Side-chain swaps in a minibinder against a methyltransferase DNA-binding domain

The target is the methylated-DNA-[protein]-cysteine S-methyltransferase DNA binding domain-containing protein from the Terrabacteria group.

Target sequence: MDSFFQRVFALVRQIPEGRVATYGQVARMIGEPRKARYVGFAVHQSPGVAGGVPCHRVVFKDGSLAPGFAFGGPEAQRTLLENEGVTFLPDGRVDMKACCWEA

Starting binder sequence: QEELESEEEWIEILDEAADEIEDFFREAEAALSSGSSDDSDGDDIRNPAFWKKMSKFARRLFARYLAQRQ

Modelled complex:
Amino acid sequence: MDSFFQRVFALVRQIPEGRVATYGQVARMIGEPRKARYVGFAVHQSPGVAGGVPCHRVVFKDGSLAPGFAFGGPEAQRTLLENEGVTFLPDGRVDMKACCWEA
Amino acid sequence: QEELESEEEWIEILDEAADEIEDFFREAEAALSSGSSDDSDGDDIRNPAFWKKMSKFARRLFARYLAQRQ
Repeated sequence: MDSFFQRVFALVRQIPEGRVATYGQVARMIGEPRKARYVGFAVHQSPGVAGGVPCHRVVFKDGSLAPGFAFGGPEAQRTLLENEGVTFLPDGRVDMKACCWEA
Repeated sequence: QEELESEEEWIEILDEAADEIEDFFREAEAALSSGSSDDSDGDDIRNPAFWKKMSKFARRLFARYLAQRQ
């Protein structure tokens, strides 16, 4: 049986390039709707060393980015997402209508 | 700065520390509110001060794991 954290990374690995998911979305999809903060802890403190897991594709519900993303803050997360084709609103949030993953 | 070689190593750290992580969030929840809020969207981690606490805790787990590899 896979642990909670194994299930988190398995799901995050499936987020397509050019798409994002929210912490709550990941938590709900793995059957733990009250553990969104645990998802955030798991994905932001290990950035998927050597490009393993696309942890940068996990954002807040409103499309805002992590305040201290492991790759050097929200600017680093934005750069990674823009390079993948994710679009942003004028206020700096991800355009969730266009980019939110529909798994 | 040292990095993990794979996500499997990070998952191992997280699984071994699952109770500590639960304690961390339980203590943080008690300190932030009366505990009635359901964090279905992760709003607590949005706070930069709380983010720093999470990062310090995670770095401690990293350091312990790396020390155990030696």

Every structure and binding effect described here is computed, not measured.

1. The first mutant changes the binder by Glu2→Pro, Glu7→Val and Asp38→Pro. Glu2 has no lasting contact, Glu7 pairs with target Arg13 and touches Val53, and Asp38 grazes target Arg34. Computed binding goes up, making this the running best. Val7 lies against target Phe9 and Val53, and Pro38 against Arg34. A nonpolar side chain probably suits the greasy neighbours of position 7, though no swap can be credited alone.

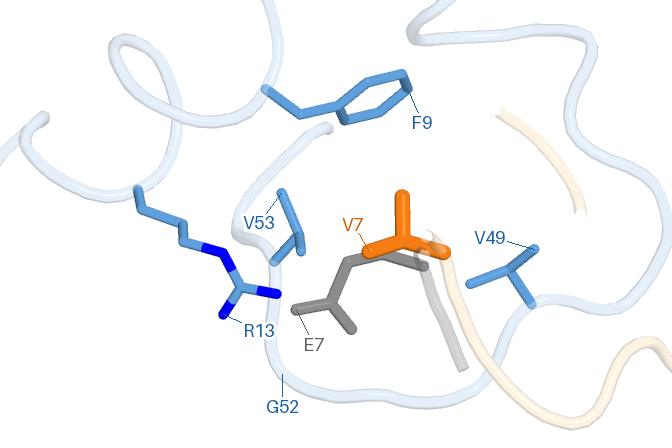
Glu7→Val, with the old side chain gray, the new one orange, and target residues including Phe9, Arg13 and Val53 blue. The close-ups each come from a single predicted structure, whose polar contacts are dashed; the description keeps to bonds found in a majority of the models.

2. Next come Leu4→Pro, Phe25→Leu and Arg59→Asn. Leu4 skims the target's Pro47 loop, Phe25 covers its Arg37, Tyr38 and Phe41, and Arg59 meets its Phe71. Against the running best, computed binding goes down. Pro4 and Asn59 hold no contact, and Leu25 misses Phe41, suggesting that leucine is too small to span this patch.

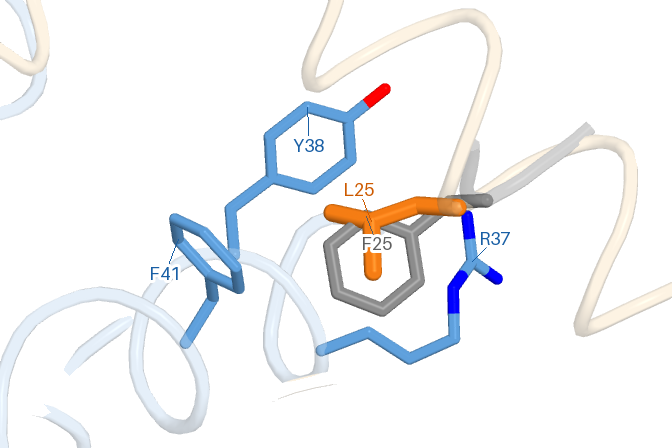
Phe25→Leu beside target Arg37, Tyr38 and Phe41.

3. This mutant combines Glu29→Tyr, Pro38→Thr and Gly42→Ser. On the target, Glu29 pairs with Arg37, Pro38 rests on Arg34, and Gly42 brushes Ala36, Arg37 and Phe60. Computed binding goes down. Ser42 settles against target Tyr23, Ala36 and Phe60, but the other two positions disengage and binder Asp41 loses its salt bridge to target Lys61. The losses apparently outweigh the gain.

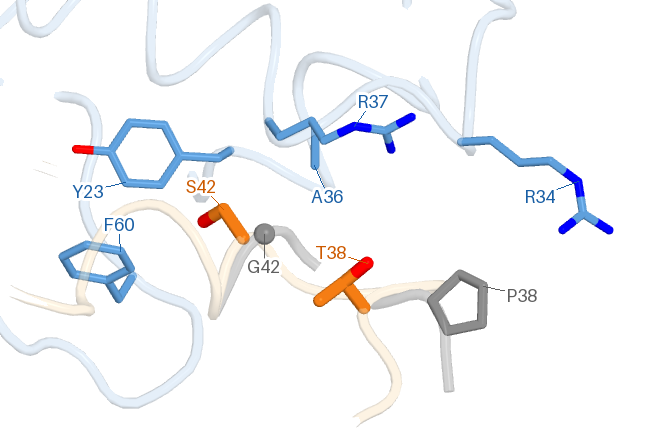
Gly42→Ser and Pro38→Thr near target Tyr23, Arg34, Ala36 and Phe60.

4. Phe25→Tyr is paired with Arg46→Phe. Phe25 spans target Arg37, Tyr38 and Phe41, while Arg46 lies on target Phe60, forms a salt bridge with Asp62 and hydrogen-bonds to Ser64. Computed binding goes down sharply. Tyr25 keeps its packing and adds a hydrogen bond to the Arg37 backbone, but Phe46 retains only Phe60. The likely cost is arginine's polar bonds, which a phenyl ring cannot make.

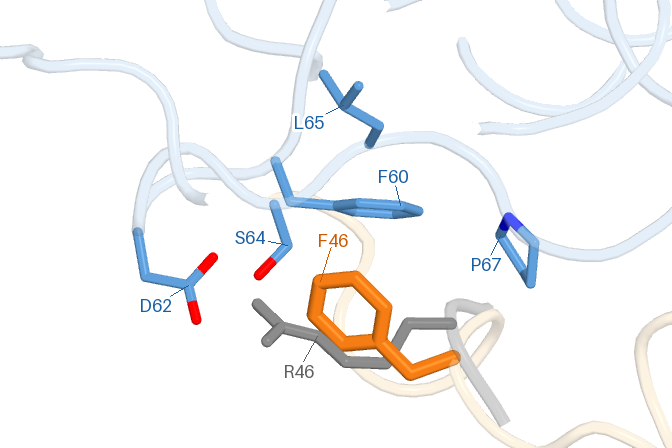
Arg46→Phe beside target Phe60, Asp62 and Ser64.

5. Phe25→Tyr returns, now with Phe57→Leu. Both original rings touch target Phe41. Here computed binding goes down. Leu57 still reaches Phe41, whereas Tyr25 bonds to the target's Arg37 backbone and leaves Phe41. Binder Ile21 also loses target Phe5. The hydrogen bond seems a poor trade for this packing, though either swap could be responsible.

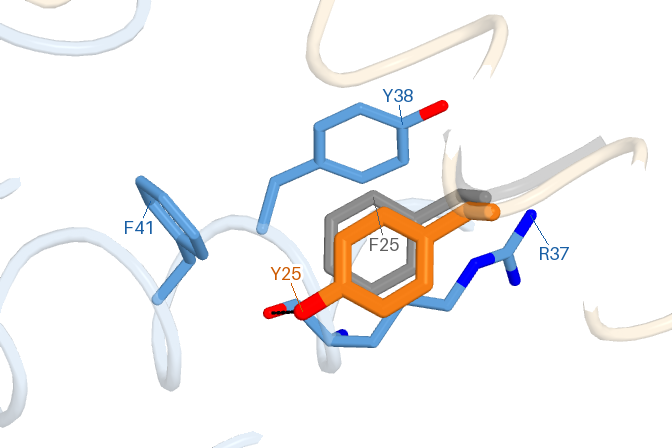
Phe25→Tyr against target Arg37, Tyr38 and Phe41.

6. The swaps are Gln1→Pro, Ile45→Leu and Arg59→Gln. Gln1 has no stable partner, Ile45 sits on target Arg37 and Phe60, and Arg59 on target Phe71. Computed binding holds about level, and the running best stays. Leu45 keeps both contacts, Pro1 makes none and Gln59 only grazes Phe71. Position 45 appears to tolerate a similar aliphatic side chain.

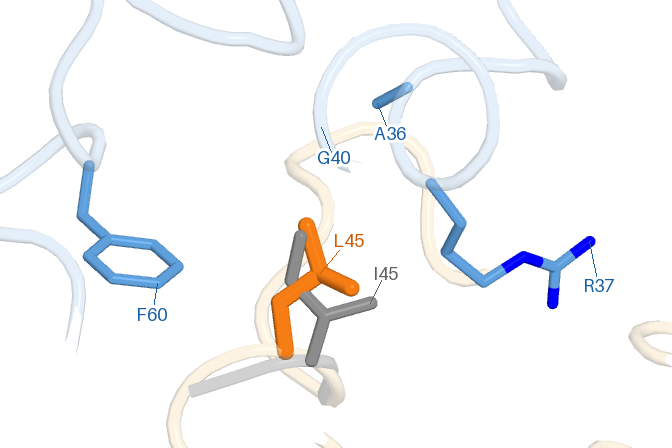
Ile45→Leu near target Arg37 and Phe60.

7. Consider Leu14→Tyr with Ser40→Gln. Leu14, in the binder's first helix, nestles among target Phe5, Phe41 and Ala42, while Ser40 skims target Gly24, Pro33 and Ala36. The pair sends computed binding down. Gln40 stays peripheral. Tyr14 gains target Phe9 and a hydrogen bond to the Ala42 backbone, but binder Trp10 loses those same contacts. The larger ring probably crowds its neighbour.

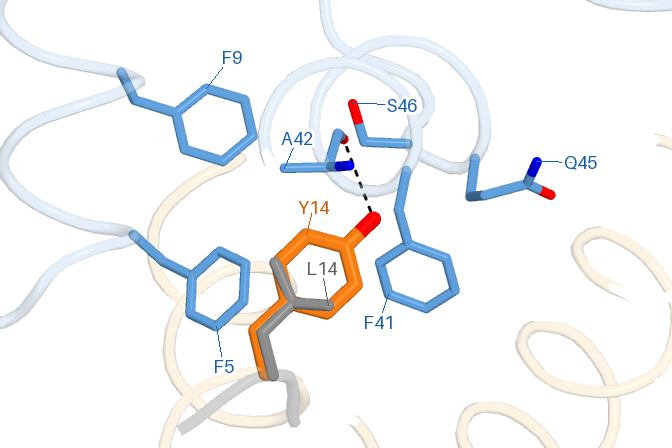
Leu14→Tyr among target Phe5, Phe9, Phe41 and Ala42.

8. Ser40→Pro comes with Trp51→Ala. Ser40 touches the target only lightly, while Trp51, in the second helix, lies against target His44, Ala66 and Pro67. Computed binding goes up, and both swaps join the running best. Ala51 has no lasting contact and Pro40 only faint ones, but binder Ile45 now reaches His44, and binder Val7 gains target Pro47 and Gly51. Removing the bulky ring or stiffening the loop may let the binder seat better.

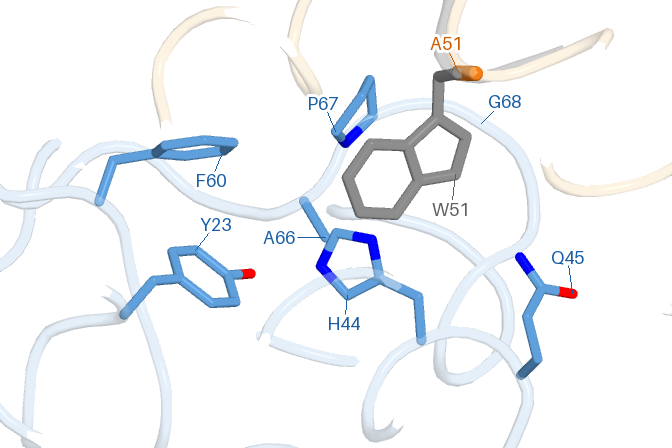
Trp51→Ala near target His44, Ala66 and Pro67.

9. This mutant carries Glu5→Asn, Asp41→Thr and Leu61→Ile. Glu5 brushes target Ala50 and Gly51, Asp41 pairs with target Lys61, and binder Leu61 grazes target Phe41. Computed binding goes down. Asn5 remains marginal and Ile61 sits more firmly on Phe41. Neutral Thr41 still touches Lys61 but cannot form the salt bridge, which is the likeliest cost.

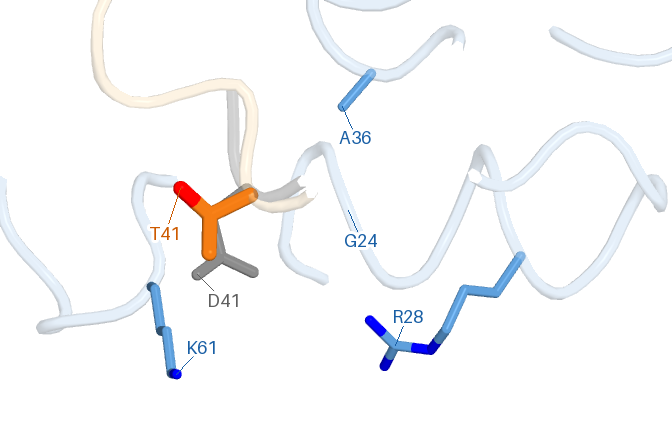
Asp41→Thr beside target Arg28 and Lys61.

10. Asp39→Glu and Asp43→Tyr both alter the binder's central loop. Asp39 skims target Ala36 and Arg37, and Asp43 skims target Phe60. With these swaps, computed binding goes down. Glu39 disengages and Tyr43 lies on target Arg37 and Gly40. Binder Asp41 and Asp44 lose their salt bridges to target Lys61 and Arg37, so the tyrosine may be displacing useful neighbours.

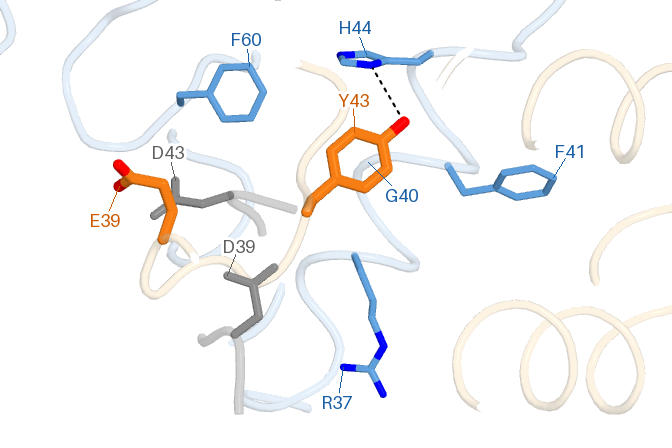
Asp43→Tyr and Asp39→Glu near target Arg37, Gly40 and Phe60.

11. Next are Ile21→Lys and Phe62→Leu. Ile21 sits among target Phe5, Tyr38 and Phe41, and Phe62 just reaches target Gln45. Computed binding goes down steeply. Neither new residue keeps a contact, and the binder shifts, bringing its Phe24 onto Phe41. A charged lysine is probably unwelcome in this aromatic cluster.

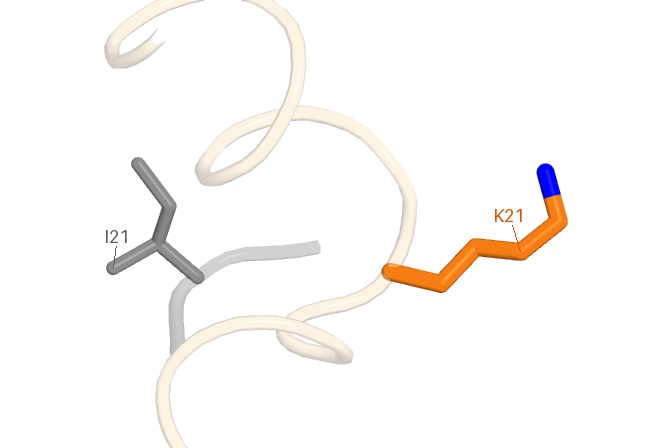
Ile21→Lys, with the old binder laid onto the new pose and no target residue near enough to draw.

12. Ile21→Tyr accompanies Arg46→Gln. Ile21 contacts the same three target rings, and Arg46 engages target Phe60, Asp62 and Ser64. Computed binding goes down by a wide margin. Tyr21 keeps target Phe5 and Tyr38 but loses Phe41, and the shorter, neutral Gln46 keeps only Phe60. Both losses plausibly contribute.

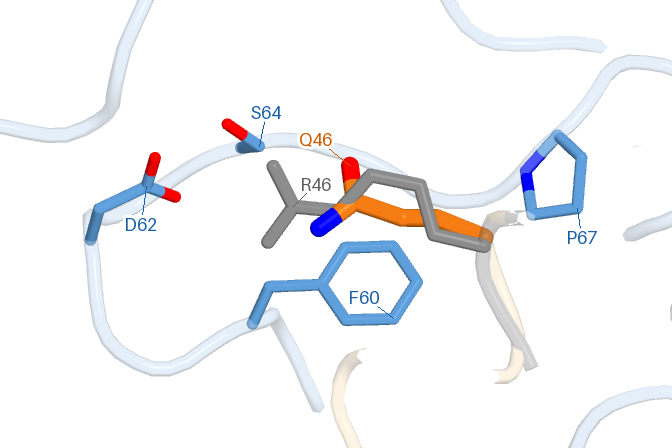
Arg46→Gln beside target Phe60, Asp62 and Ser64.

13. Take Gly42→Leu with Met54→Leu. Gly42 brushes target Ala36, Arg37 and Phe60, and Met54 rests on target Phe41. Computed binding goes down. Leu42 meets target Tyr23 and Phe60 and Leu54 keeps Phe41, but binder Ile45 loses target His44. As with serine earlier, extra contact at position 42 brings no net gain, perhaps because the loop needs glycine's flexibility.

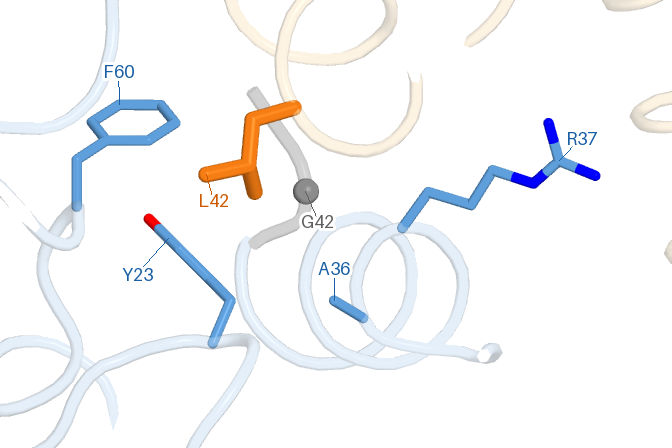
Gly42→Leu near target Tyr23 and Phe60.

14. The swaps here are Trp10→Gln and Asp41→Val. Trp10 covers target Phe9, Phe41, Gln45, Ser46 and Pro47 and hydrogen-bonds to the Ala42 backbone, while Asp41 pairs with target Lys61. Computed binding goes far down. Gln10 still bonds to the target backbone but lies only against Phe9 and Gln45, and Val41 loses Lys61. Hydrogen bonds apparently cannot make up for the broad ring and the charge pair together.

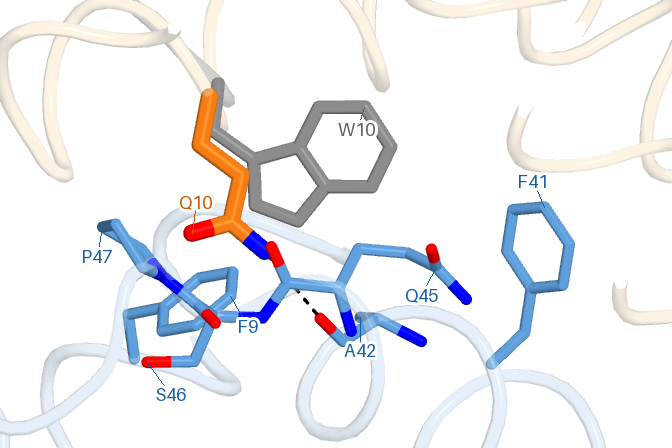
Trp10→Gln among target Phe9, Phe41, Ala42 and Gln45.

15. This mutant has Leu14→Val, Asp44→Leu and Arg46→His. On the target, Leu14 touches Phe5, Phe41 and Ala42, Asp44 pairs with Arg37, and Arg46 holds Phe60, Asp62 and Ser64. Together the swaps bring computed binding down. Val14 reaches only Phe5, Leu44 merely grazes Arg37, and His46 keeps only Phe60. Reduced packing and lost salt bridges probably share the blame.

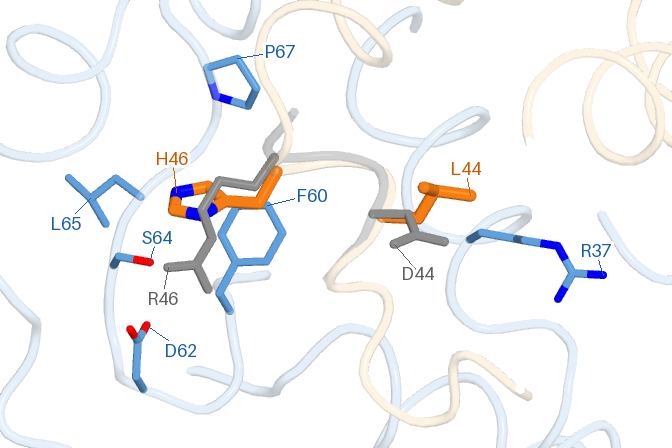
Arg46→His and Asp44→Leu near target Arg37, Phe60, Asp62 and Ser64.

16. Phe25→Val and Phe57→Met replace two binder rings that rest on target Phe41. Computed binding goes down heavily. Met57 maintains that contact, while Val25 touches only target Arg37 and Tyr38. Like leucine before it, valine seems too short to reach across the patch.

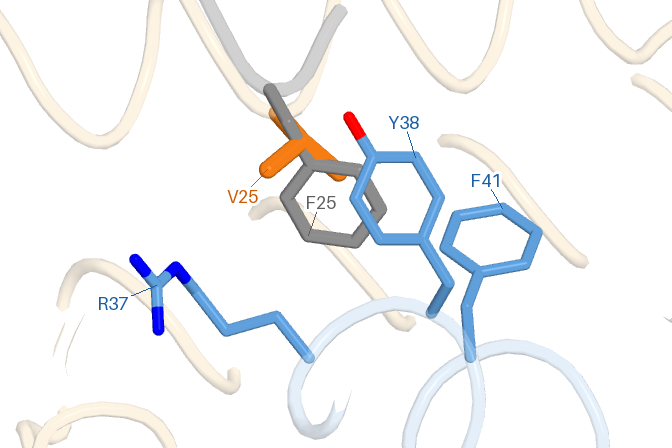
Phe25→Val beside target Arg37, Tyr38 and Phe41.

17. Now come Leu4→Phe, Glu8→Tyr and Ile45→Leu. Leu4 grazes target Pro47, Glu8 pairs with target Arg13, and Ile45 contacts target Tyr23, Arg37, Gly40, His44 and Phe60. Computed binding is essentially unchanged, so the swaps are not kept. Phe4 settles on Pro47, Tyr8 gives up the salt bridge and Leu45 loses only His44, while binder Glu22 pairs with target Lys35. Gains and losses may cancel.

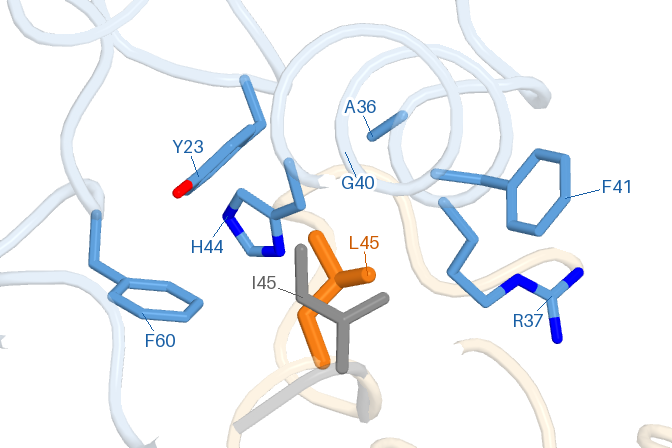
Ile45→Leu among target Tyr23, Arg37, His44 and Phe60.

18. This mutant combines Leu4→Asp, Asp43→Pro and Arg46→Glu. Leu4 and Asp43 lightly touch target Pro47 and Phe60 respectively, and Arg46 engages target Phe60, Asp62 and Ser64. Computed binding goes down sharply. Asp4 pairs with target Arg13 and Pro43 meets target Tyr23, His44 and Phe60, but Glu46 holds nothing. Its negative charge is probably repelled by Asp62.

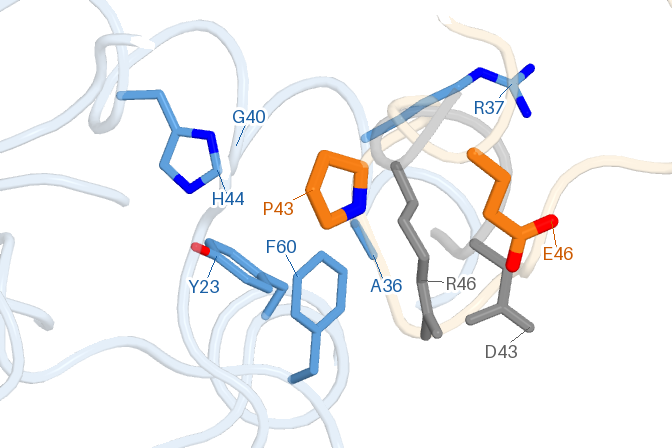
Asp43→Pro and Arg46→Glu near target Tyr23, His44 and Phe60, with the old binder laid onto the new pose.

The best design overall is mutant 8, which carries Glu2→Pro, Glu7→Val, Asp38→Pro, Ser40→Pro and Trp51→Ala. Its computed binding is far above that of the starting binder, and its interface is predicted with confidence.

Final binder sequence: QPELESVEEWIEILDEAADEIEDFFREAEAALSSGSSPDPDGDDIRNPAFAKKMSKFARRLFARYLAQRQ

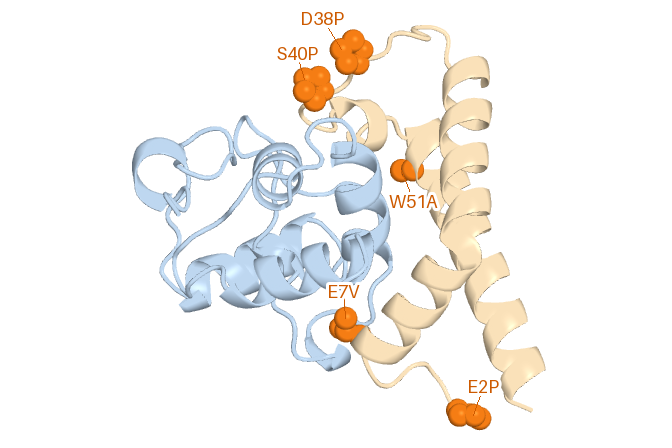
The final complex, with the target pale blue, the binder pale orange and side chains that differ from the start as orange spheres.

The predictions favor a close-fitting hydrophobic face against target Phe5, Phe9, Tyr38 and Phe41. On the binder, this means broad rings at Trp10 and Phe25 and aliphatic side chains at Val7, Leu14 and Ile21, supported by Met54 and Phe57. In the binder's loop they favor isoleucine or leucine at position 45 and complementary charges: Arg46 for target Asp62 and Ser64, Asp41 for target Lys61, and Asp44 for target Arg37. Binder position 51 needs no large ring, and prolines are accommodated at 38 and 40.

Because the swaps came in groups, each preference is an inference. The predictions argue most consistently against replacing binder Arg46 or Phe25. They also disfavor shrinking Trp10, resizing Leu14, putting charge or bulk at Ile21, neutralizing Asp41 or Asp44, and adding side chains at Gly42 that gain contacts at a neighbour's expense.